A Nanobody Against a Pseudomonas DUF2513 Protein

An asparagine in a loop of the target, a DUF2513 domain-containing protein from Pseudomonas, sits between an isoleucine and a tyrosine, offering a polar amide amid largely hydrophobic neighbors. The binding site joins this loop to nearby helices, and the binder is a nanobody.

Target sequence: MVRDKNFAKSILQFVEMHDQSRGVNTDMAKLALINYPAMGDSFNYHLDLLVGGGYLRREFTADHAQSFLLLTWTGHDLLETL

Starting nanobody: QVQLQESGGGSVQAGGSLRLSCVASGSILRTFYMDWYRQAPGKQRELVAGINIVGYAIYGDFVKGRFTISRDNAKNTVYLQMDSLKPEDTAVYYCAARVLLSGGRVEDYWGHGTQVTVSS

Backbone model:
């Protein structure tokens, strides 16, 4: 997998634009950003990079059935440079 | 309910250009992604270009920079600028979209298609 900065930006933009009180549902972000089933691996790859880098925070529900994405302070800063 | 309506198809000489449009109408909260597919007689339907809600675009390998996809989220409209057209581009072009409905459901829709014919 190769890092695509433009796709990573699209994830950050989506989270910023659609943030609710609990963040953005990860499955909904996937549905909105992936045109093509083969891109599912690319989404997971970029999400892991953004969370691991501290640009997004991922929070699971108590039953682990769903997760939500929150844009961090540094995630906002990164989005402003992209 | 949601309907996708393509327009802008027609006949053109090789080397020419066409601009396709597709409008999604109905009880729509968001248009997540909008894509263009094509199908020539005797061939499988293939992805031409796709664009997600934030403007990230993908293209089929055969496009090679000749086509450009864009969208206007306020109008729920996707465009395909097709330049340097070849006879091999002759096909029916279909709009497809993933839509978040006003009731919260996510559904996929297809248009009826518009014919593009490129003459030698």
């Amino acid at each position: 997998m190769v890092r695509d900065k433009n796709f990573a930006k699209s994830i950050l933009q989506f989270v910023e634009m659609h943030d609710q009180s609990r963040g953005v549902n990860t499955d909904m972000a996937k549905l909105a950003l992936i045109n093509y089933p083969a891109m599912g691996d690319s989404f997971n790859y970029h999400l892991d990079l953004l969370v691991g880098g501290g640009y997004l925070r991922r929070e699971f529900t108590a039953d682990h059935a769903q997760s939500f994405l929150l844009l961090t302070w540094t995630g906002h800063d990164l989005l402003e440079t992209l | 309910q949601v309907q996708l309506q393509e327009s802008g198809g027609g006949s053109v000489q090789a080397g020419g250009s066409l601009r396709l449009s597709c409008v999604a109408s109905g009880s729509i909260l968001r248009t997540f992604y909008m894509d263009w597919y094509r199908q020539a007689p005797g061939k499988q339907r293939e992805l031409v270009a796709g664009i997600n809600i934030v403007g990230y675009a993908i293209y089929g390998d055969f496009v090679k920079g000749r086509f450009t996809i864009s969208r206007d989220n306020a109008k729920n409209t996707v465009y395909l600028q097709m330049d340097s057209l070849k006879p091999e581009d002759t096909a029916v072009y279909y709009c497809a979209a993933r839509v978040l409905l006003s009731g919260g459901r996510v559904e996929d829709y297809w248009g009826h298609g518009t014919q593009v014919t490129v003459s030698s």

All structures and binding outcomes here come from computation, not experiment. Residues are numbered sequentially along each chain, without an antibody numbering scheme. Every substitution is made in the binder, and each mutant is compared with the template, the best design so far.

Mutant 1. R30K replaces a CDR1 arginine that hydrogen-bonds to target H18 and rests against it. Versus the template, the mutant is probably about an equally good binder. Lysine keeps both interactions, although binder N52 loses its hydrogen bond to the backbone of target L33. One long, positive side chain seems to serve much like another, and the template stays.

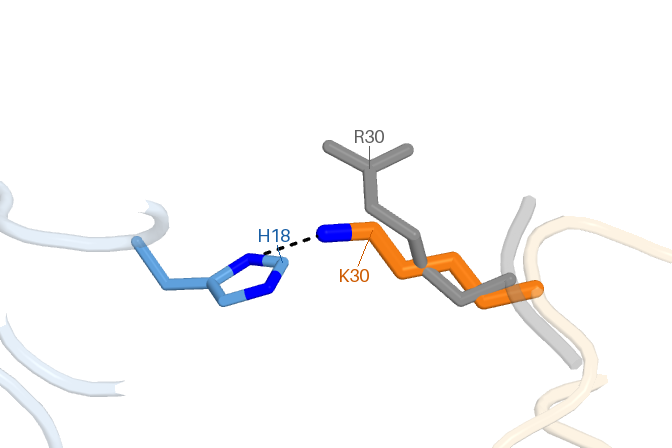
R30K beside target H18, with the old side chain in gray, the new one in orange and the target in blue. Only one of the repeated predictions is pictured each time, with dashes for its possible hydrogen bonds; the discussion ignores those that don't recur across predictions.

Mutant 2. R30S, F32G and D35R alter CDR1, where R30 bonds to target H18, F32 lies against target M28, L31 and A32, and D35 hydrogen-bonds to target N35. This mutant is predicted to bind far worse than the template and is dropped. No reliable bound structure emerges. Removing a ring, shortening a side chain and reversing a charge could each do harm, and their effects cannot be separated.

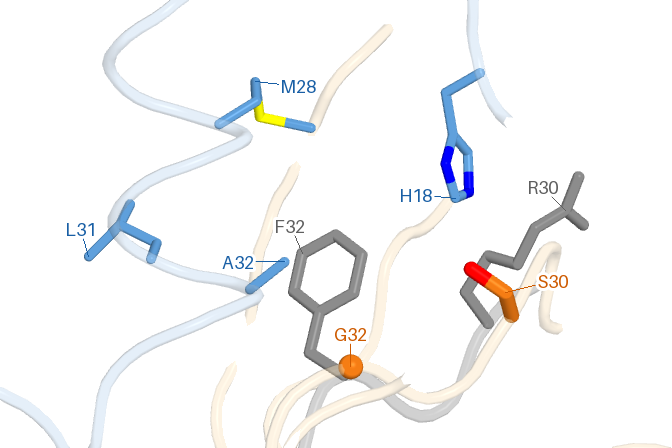
F32G and R30S with target H18, M28, L31 and A32.

Mutant 3. F32V alone changes the ring that covers target M28, L31 and A32. As modeled, it appears to impair binding severely, and F32 is retained. The mutant cannot be placed on the target with confidence. Valine is hydrophobic but short, so it probably cannot span this helical patch.

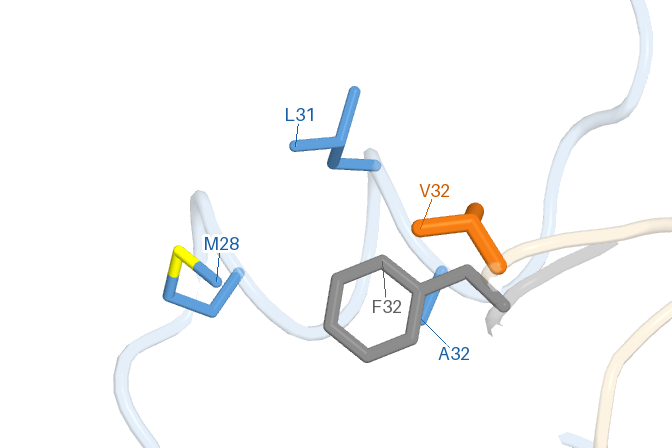
F32V with target M28, L31 and A32.

Mutant 4. G50L adds a side chain to a CDR2 glycine that only grazes target N35. Swapping in leucine is expected to leave a weaker binder, so glycine stays. The binding geometry becomes uncertain. A plausible explanation is that leucine fills space needed by the target loop.

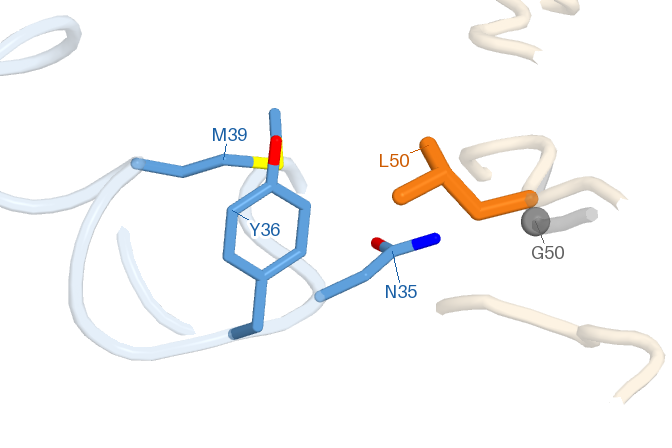
G50L near target N35, Y36 and M39.

Mutant 5. R30L puts a neutral side chain in place of the arginine bonded to target H18. Versus the template, this is probably the stronger binder, and it becomes the new template. Leucine touches H18 without a hydrogen bond, and binder I58 gains contact with target Y36. The arginine's bond is apparently dispensable, and shedding its positive charge may help.

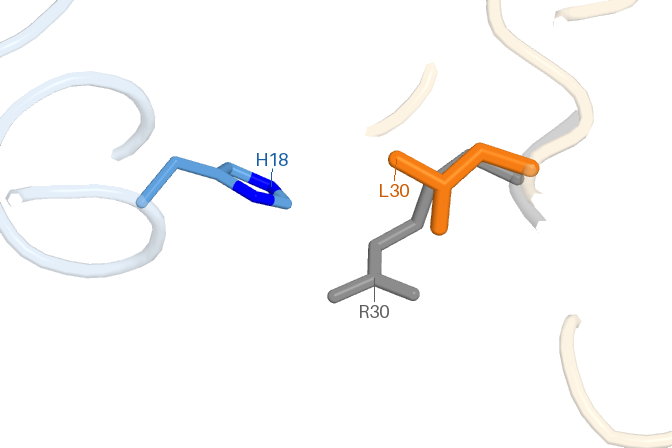
R30L beside target H18.

Mutant 6. F32W enlarges the ring lying on target M28, L31 and A32. The mutant is computed to be a worse binder than the template and is set aside. Tryptophan meets the same residues, while binder V54 loses contact with target F14. With these neighbors, the larger ring may shift the nanobody enough to loosen CDR2.

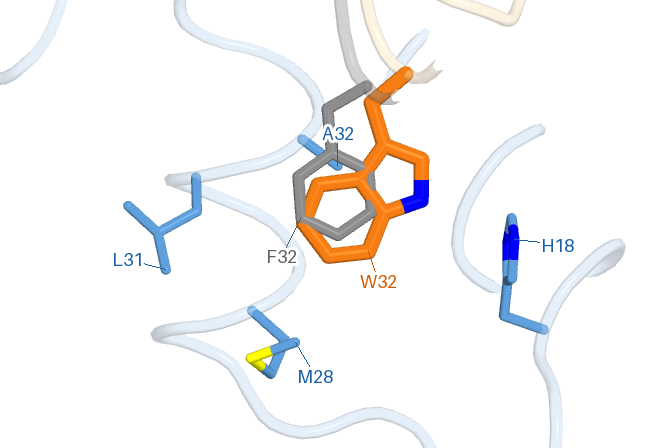
F32W with target H18, M28, L31 and A32.

Mutant 7. Y33S, V54F and Y56Q come together. Y33 touches target I34 and N35, and V54 touches target S10, Q13 and F14; Y56 hydrogen-bonds to target D4 and lies against D4, N6 and F7. In the model, the combination appears to weaken binding greatly, and it is discarded. No dependable complex results. Lost tyrosine surface or crowding at position 54 could be responsible.

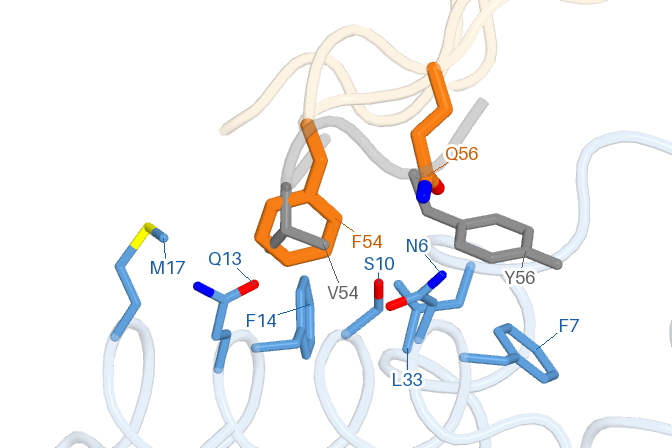
V54F and Y56Q among target N6, F7, S10, Q13 and F14.

Mutant 8. D35L replaces the aspartate that hydrogen-bonds to target N35. The exchange is predicted to leave a weaker binder, so D35 remains. Leucine contacts target Y36 instead, and binder I58 parts from target M39. Because the substitution stands alone, it suggests that a polar partner for the asparagine's amide is worth more than the new hydrophobic contact.

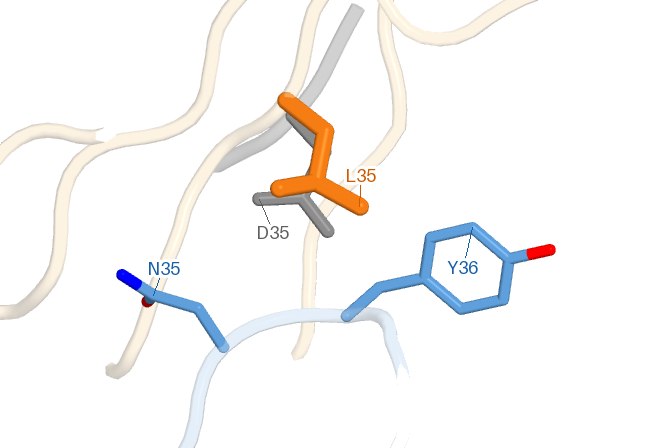
D35L with target N35 and Y36.

Mutant 9. F32W, Y33P and I58V change the residues touching, respectively, target M28, L31 and A32; target I34 and N35; and target N35, Y36 and M39. This mutant is probably a far stronger binder than the template, which it replaces. W32 covers the same patch, P33 adds A32 to the tyrosine's partners, and V58 keeps N35 and M39 but releases Y36. New hydrogen bonds join the backbone of binder I51 to target N35, and binder R98 to the backbone of target L31 and I34. The smaller residues may let the surfaces settle closer. Since F32W alone was unfavorable, the gain seems to need at least one of its companions, but no single substitution can be credited.

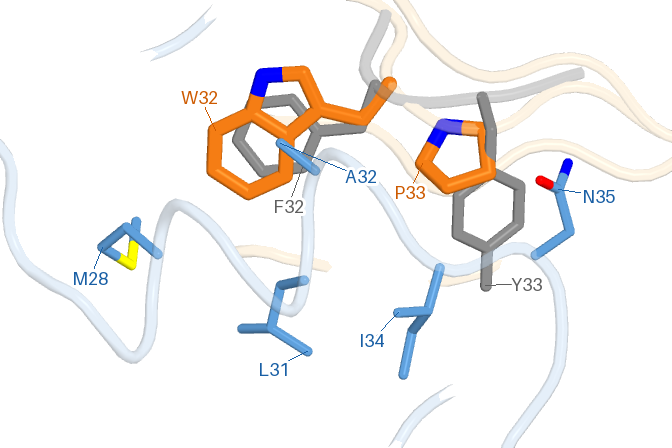
Y33P and F32W with target M28, L31, A32, I34 and N35.

Mutant 10. S102L changes a CDR3 serine that has no consistent contact with the target. The mutant is expected to bind about as well as the template, which is kept. Leucine finds no steady partner either, presumably because this part of the loop lies outside the interface.

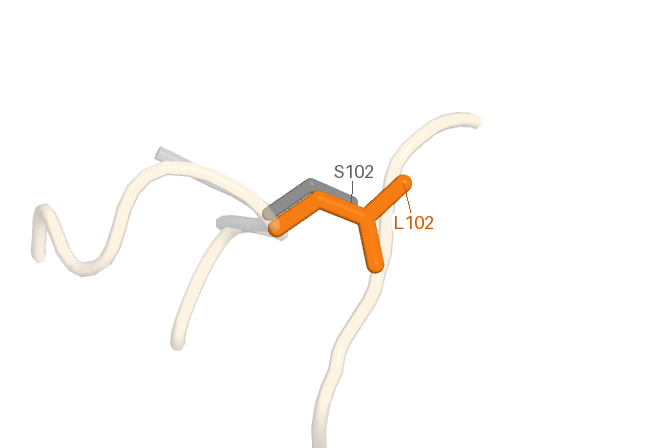
S102L, with no target residue close enough to be drawn.

Mutant 11. I51L exchanges isomers at the CDR2 position whose backbone hydrogen-bonds to target N35. The modeled change appears to impair binding sharply, and I51 stays. L51 merely brushes N35. Binder W32 also loses target M28 and L31, and P33 loses target A32, although V106 picks up target L31. The branching of isoleucine probably holds the backbone in a shape on which the neighboring contacts depend.

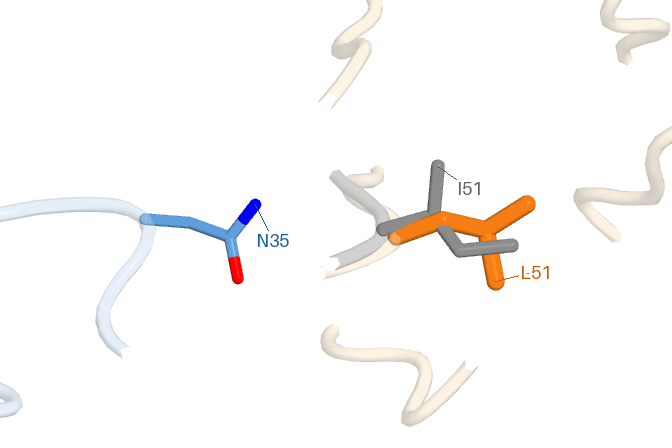
I51L beside target N35.

Mutant 12. V54I lengthens the side chain resting on target S10, Q13 and F14. Swapping in isoleucine should, by prediction, leave binding roughly unchanged, so the template stands. The contacts are the same. This helical surface seems to accept an extra carbon without rewarding it.

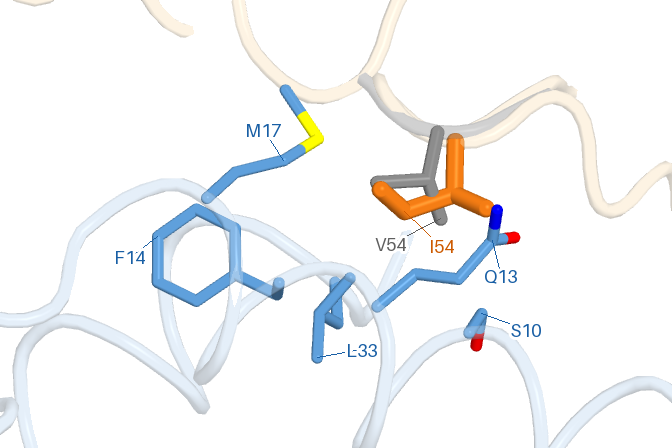
V54I against target S10, Q13 and F14, with M17 and L33 nearby.

Mutant 13. W32F, I53L and Y56H are combined. W32 covers target M28, L31 and A32, I53 touches target F14, and Y56 bonds to target D4 while also contacting N6, F7 and M39. Versus the template, this is probably a much weaker binder, and it is not kept. F32 and L53 retain their partners, but H56 reaches only N6 and F7. The bond from binder I51 to target N35 disappears, while binder V106 gains target L31. Histidine's shorter reach may contribute, though it is not tested alone.

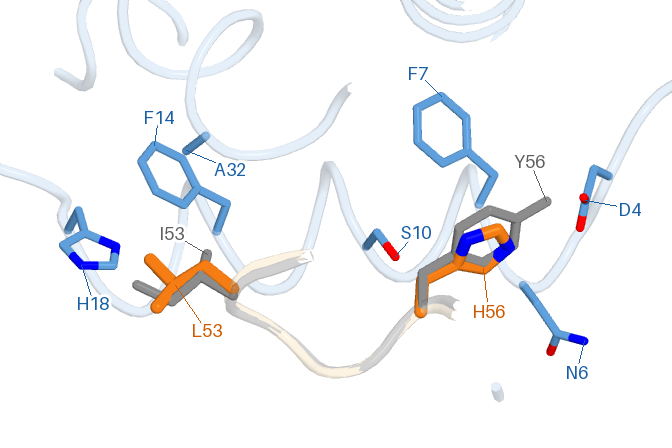
Y56H and I53L near target D4, N6, F7 and F14.

Mutant 14. D35N, V58Y and L100F alter the aspartate bonded to target N35, the valine touching target N35 and M39, and a CDR3 leucine that skims target M28. The mutant is computed to bind far worse than the template and is dropped. The binder's new asparagine keeps the hydrogen bond but packs less closely. Y58 contacts target Y36 instead, F100 meets target L31, and binder I53 gains target A32, while binder R98 loses its bond to target I34. The added rings may disturb the fit, or the lost charge may matter.

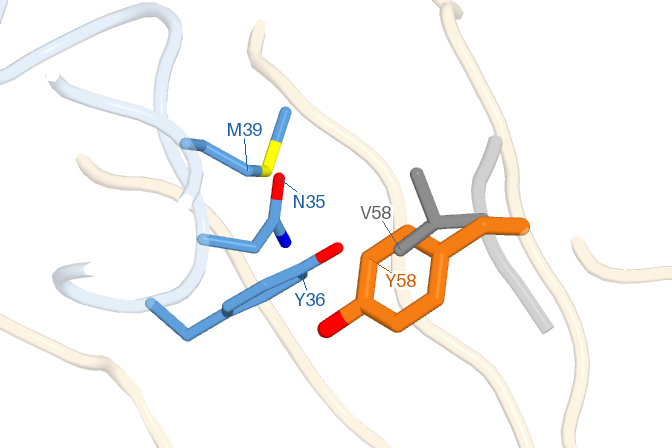
V58Y with target N35, Y36 and M39.

Mutant 15. D35L, N52L and Y56W replace residues that hydrogen-bond to target N35, the backbone of target L33 and target D4, respectively. Together they appear in the model to weaken binding drastically, and the template is unchanged. The mutant has no trustworthy placement. D35L was already unfavorable in an earlier template, and removing further polar pairings probably compounds the loss.

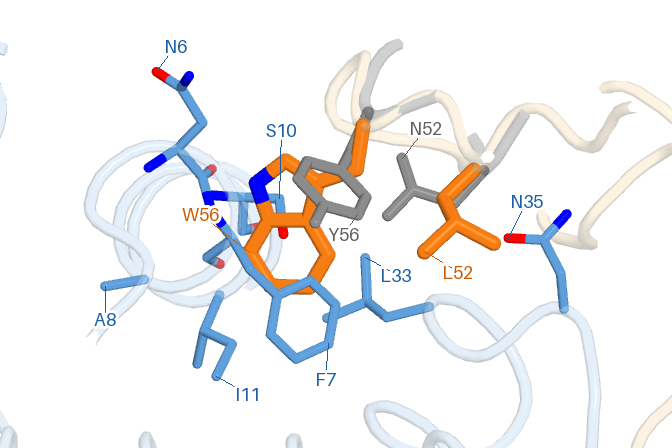
Y56W and N52L, overlaid on the template's pose, near target N6, F7, L33 and N35.

Mutant 16. L30E changes a leucine that, in the present template, makes only glancing contact with target H18. Swapping in glutamate is predicted to leave a stronger binder, and this becomes the template. E30 hydrogen-bonds to H18 and lies against it, although binder V54 loses target F14. Arginine and lysine also bonded to H18, so charge may be the difference: a carboxylate suits a histidine, especially one that is partly protonated.

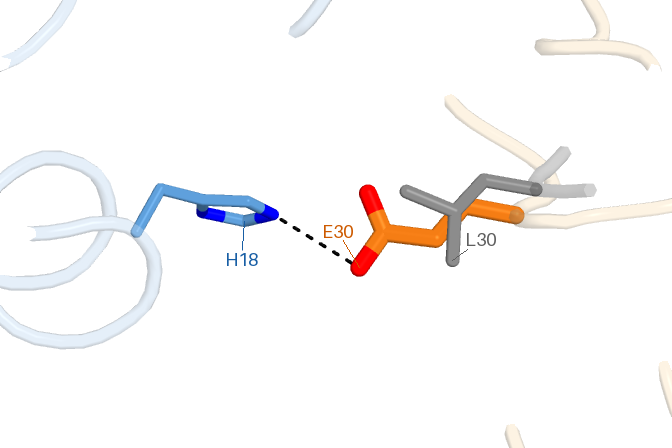
L30E beside target H18.

Mutant 17. W32F, Y56I and R98S change the ring over target M28, L31 and A32, the tyrosine bonded to target D4, and the arginine bonded to the backbone of target L31 and I34. The mutant is probably a far weaker binder than the template and is rejected. No convincing complex is obtained. Isoleucine and serine are unlikely to reproduce those bonds, but the blame cannot be apportioned.

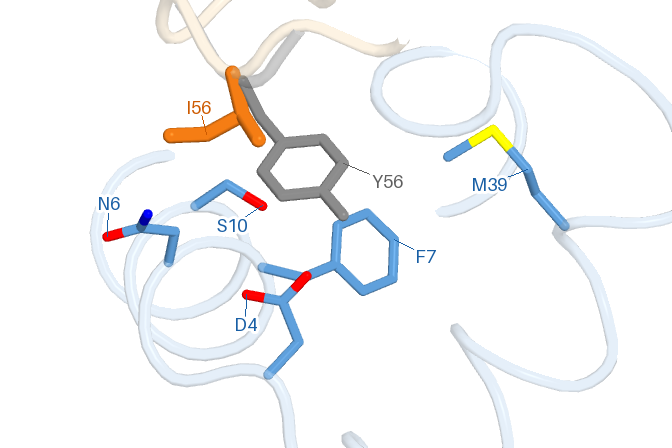
Y56I with target D4, N6, F7, S10 and M39.

The best design overall is mutant 16, which differs from the start by R30E, F32W, Y33P and I58V. Its interface is modeled with confidence, and it is predicted to bind far better than the starting nanobody.

Final nanobody: QVQLQESGGGSVQAGGSLRLSCVASGSILETWPMDWYRQAPGKQRELVAGINIVGYAVYGDFVKGRFTISRDNAKNTVYLQMDSLKPEDTAVYYCAARVLLSGGRVEDYWGHGTQVTVSS

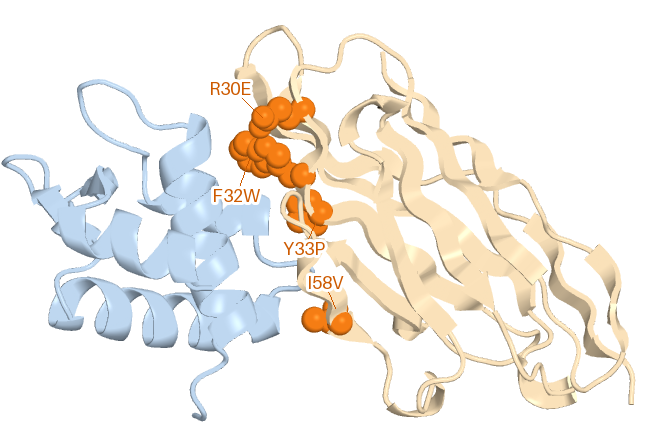
The final complex, with the target in pale blue, the binder in pale orange and the side chains that differ from the start as orange spheres.

The predictions favor a close, polar fit around target N35, supplied by binder D35 and the backbone of I51, with glycine leaving room at position 50. Binder N52 and R98 bond to the adjoining target backbone, and framework L47 rests on target Y36. The patch of target M28, L31 and A32 calls for an aromatic residue at binder position 32, with tryptophan favored in the company of P33 and V58. Target H18 is best served by glutamate at position 30. Target F14 and its helix accept the branched hydrophobic residues I53 and either V54 or I54. Tyrosine at position 56 spans target D4, N6, F7 and M39, although its replacements were tried only in combinations.

The predictions argue against a small residue at binder position 32, leucine at 35, 50 or 51, and stripping several hydrogen-bonding side chains at once. Positive charge at position 30 appears less suitable, and added hydrophobic bulk at 102, away from the target, brings no expected gain.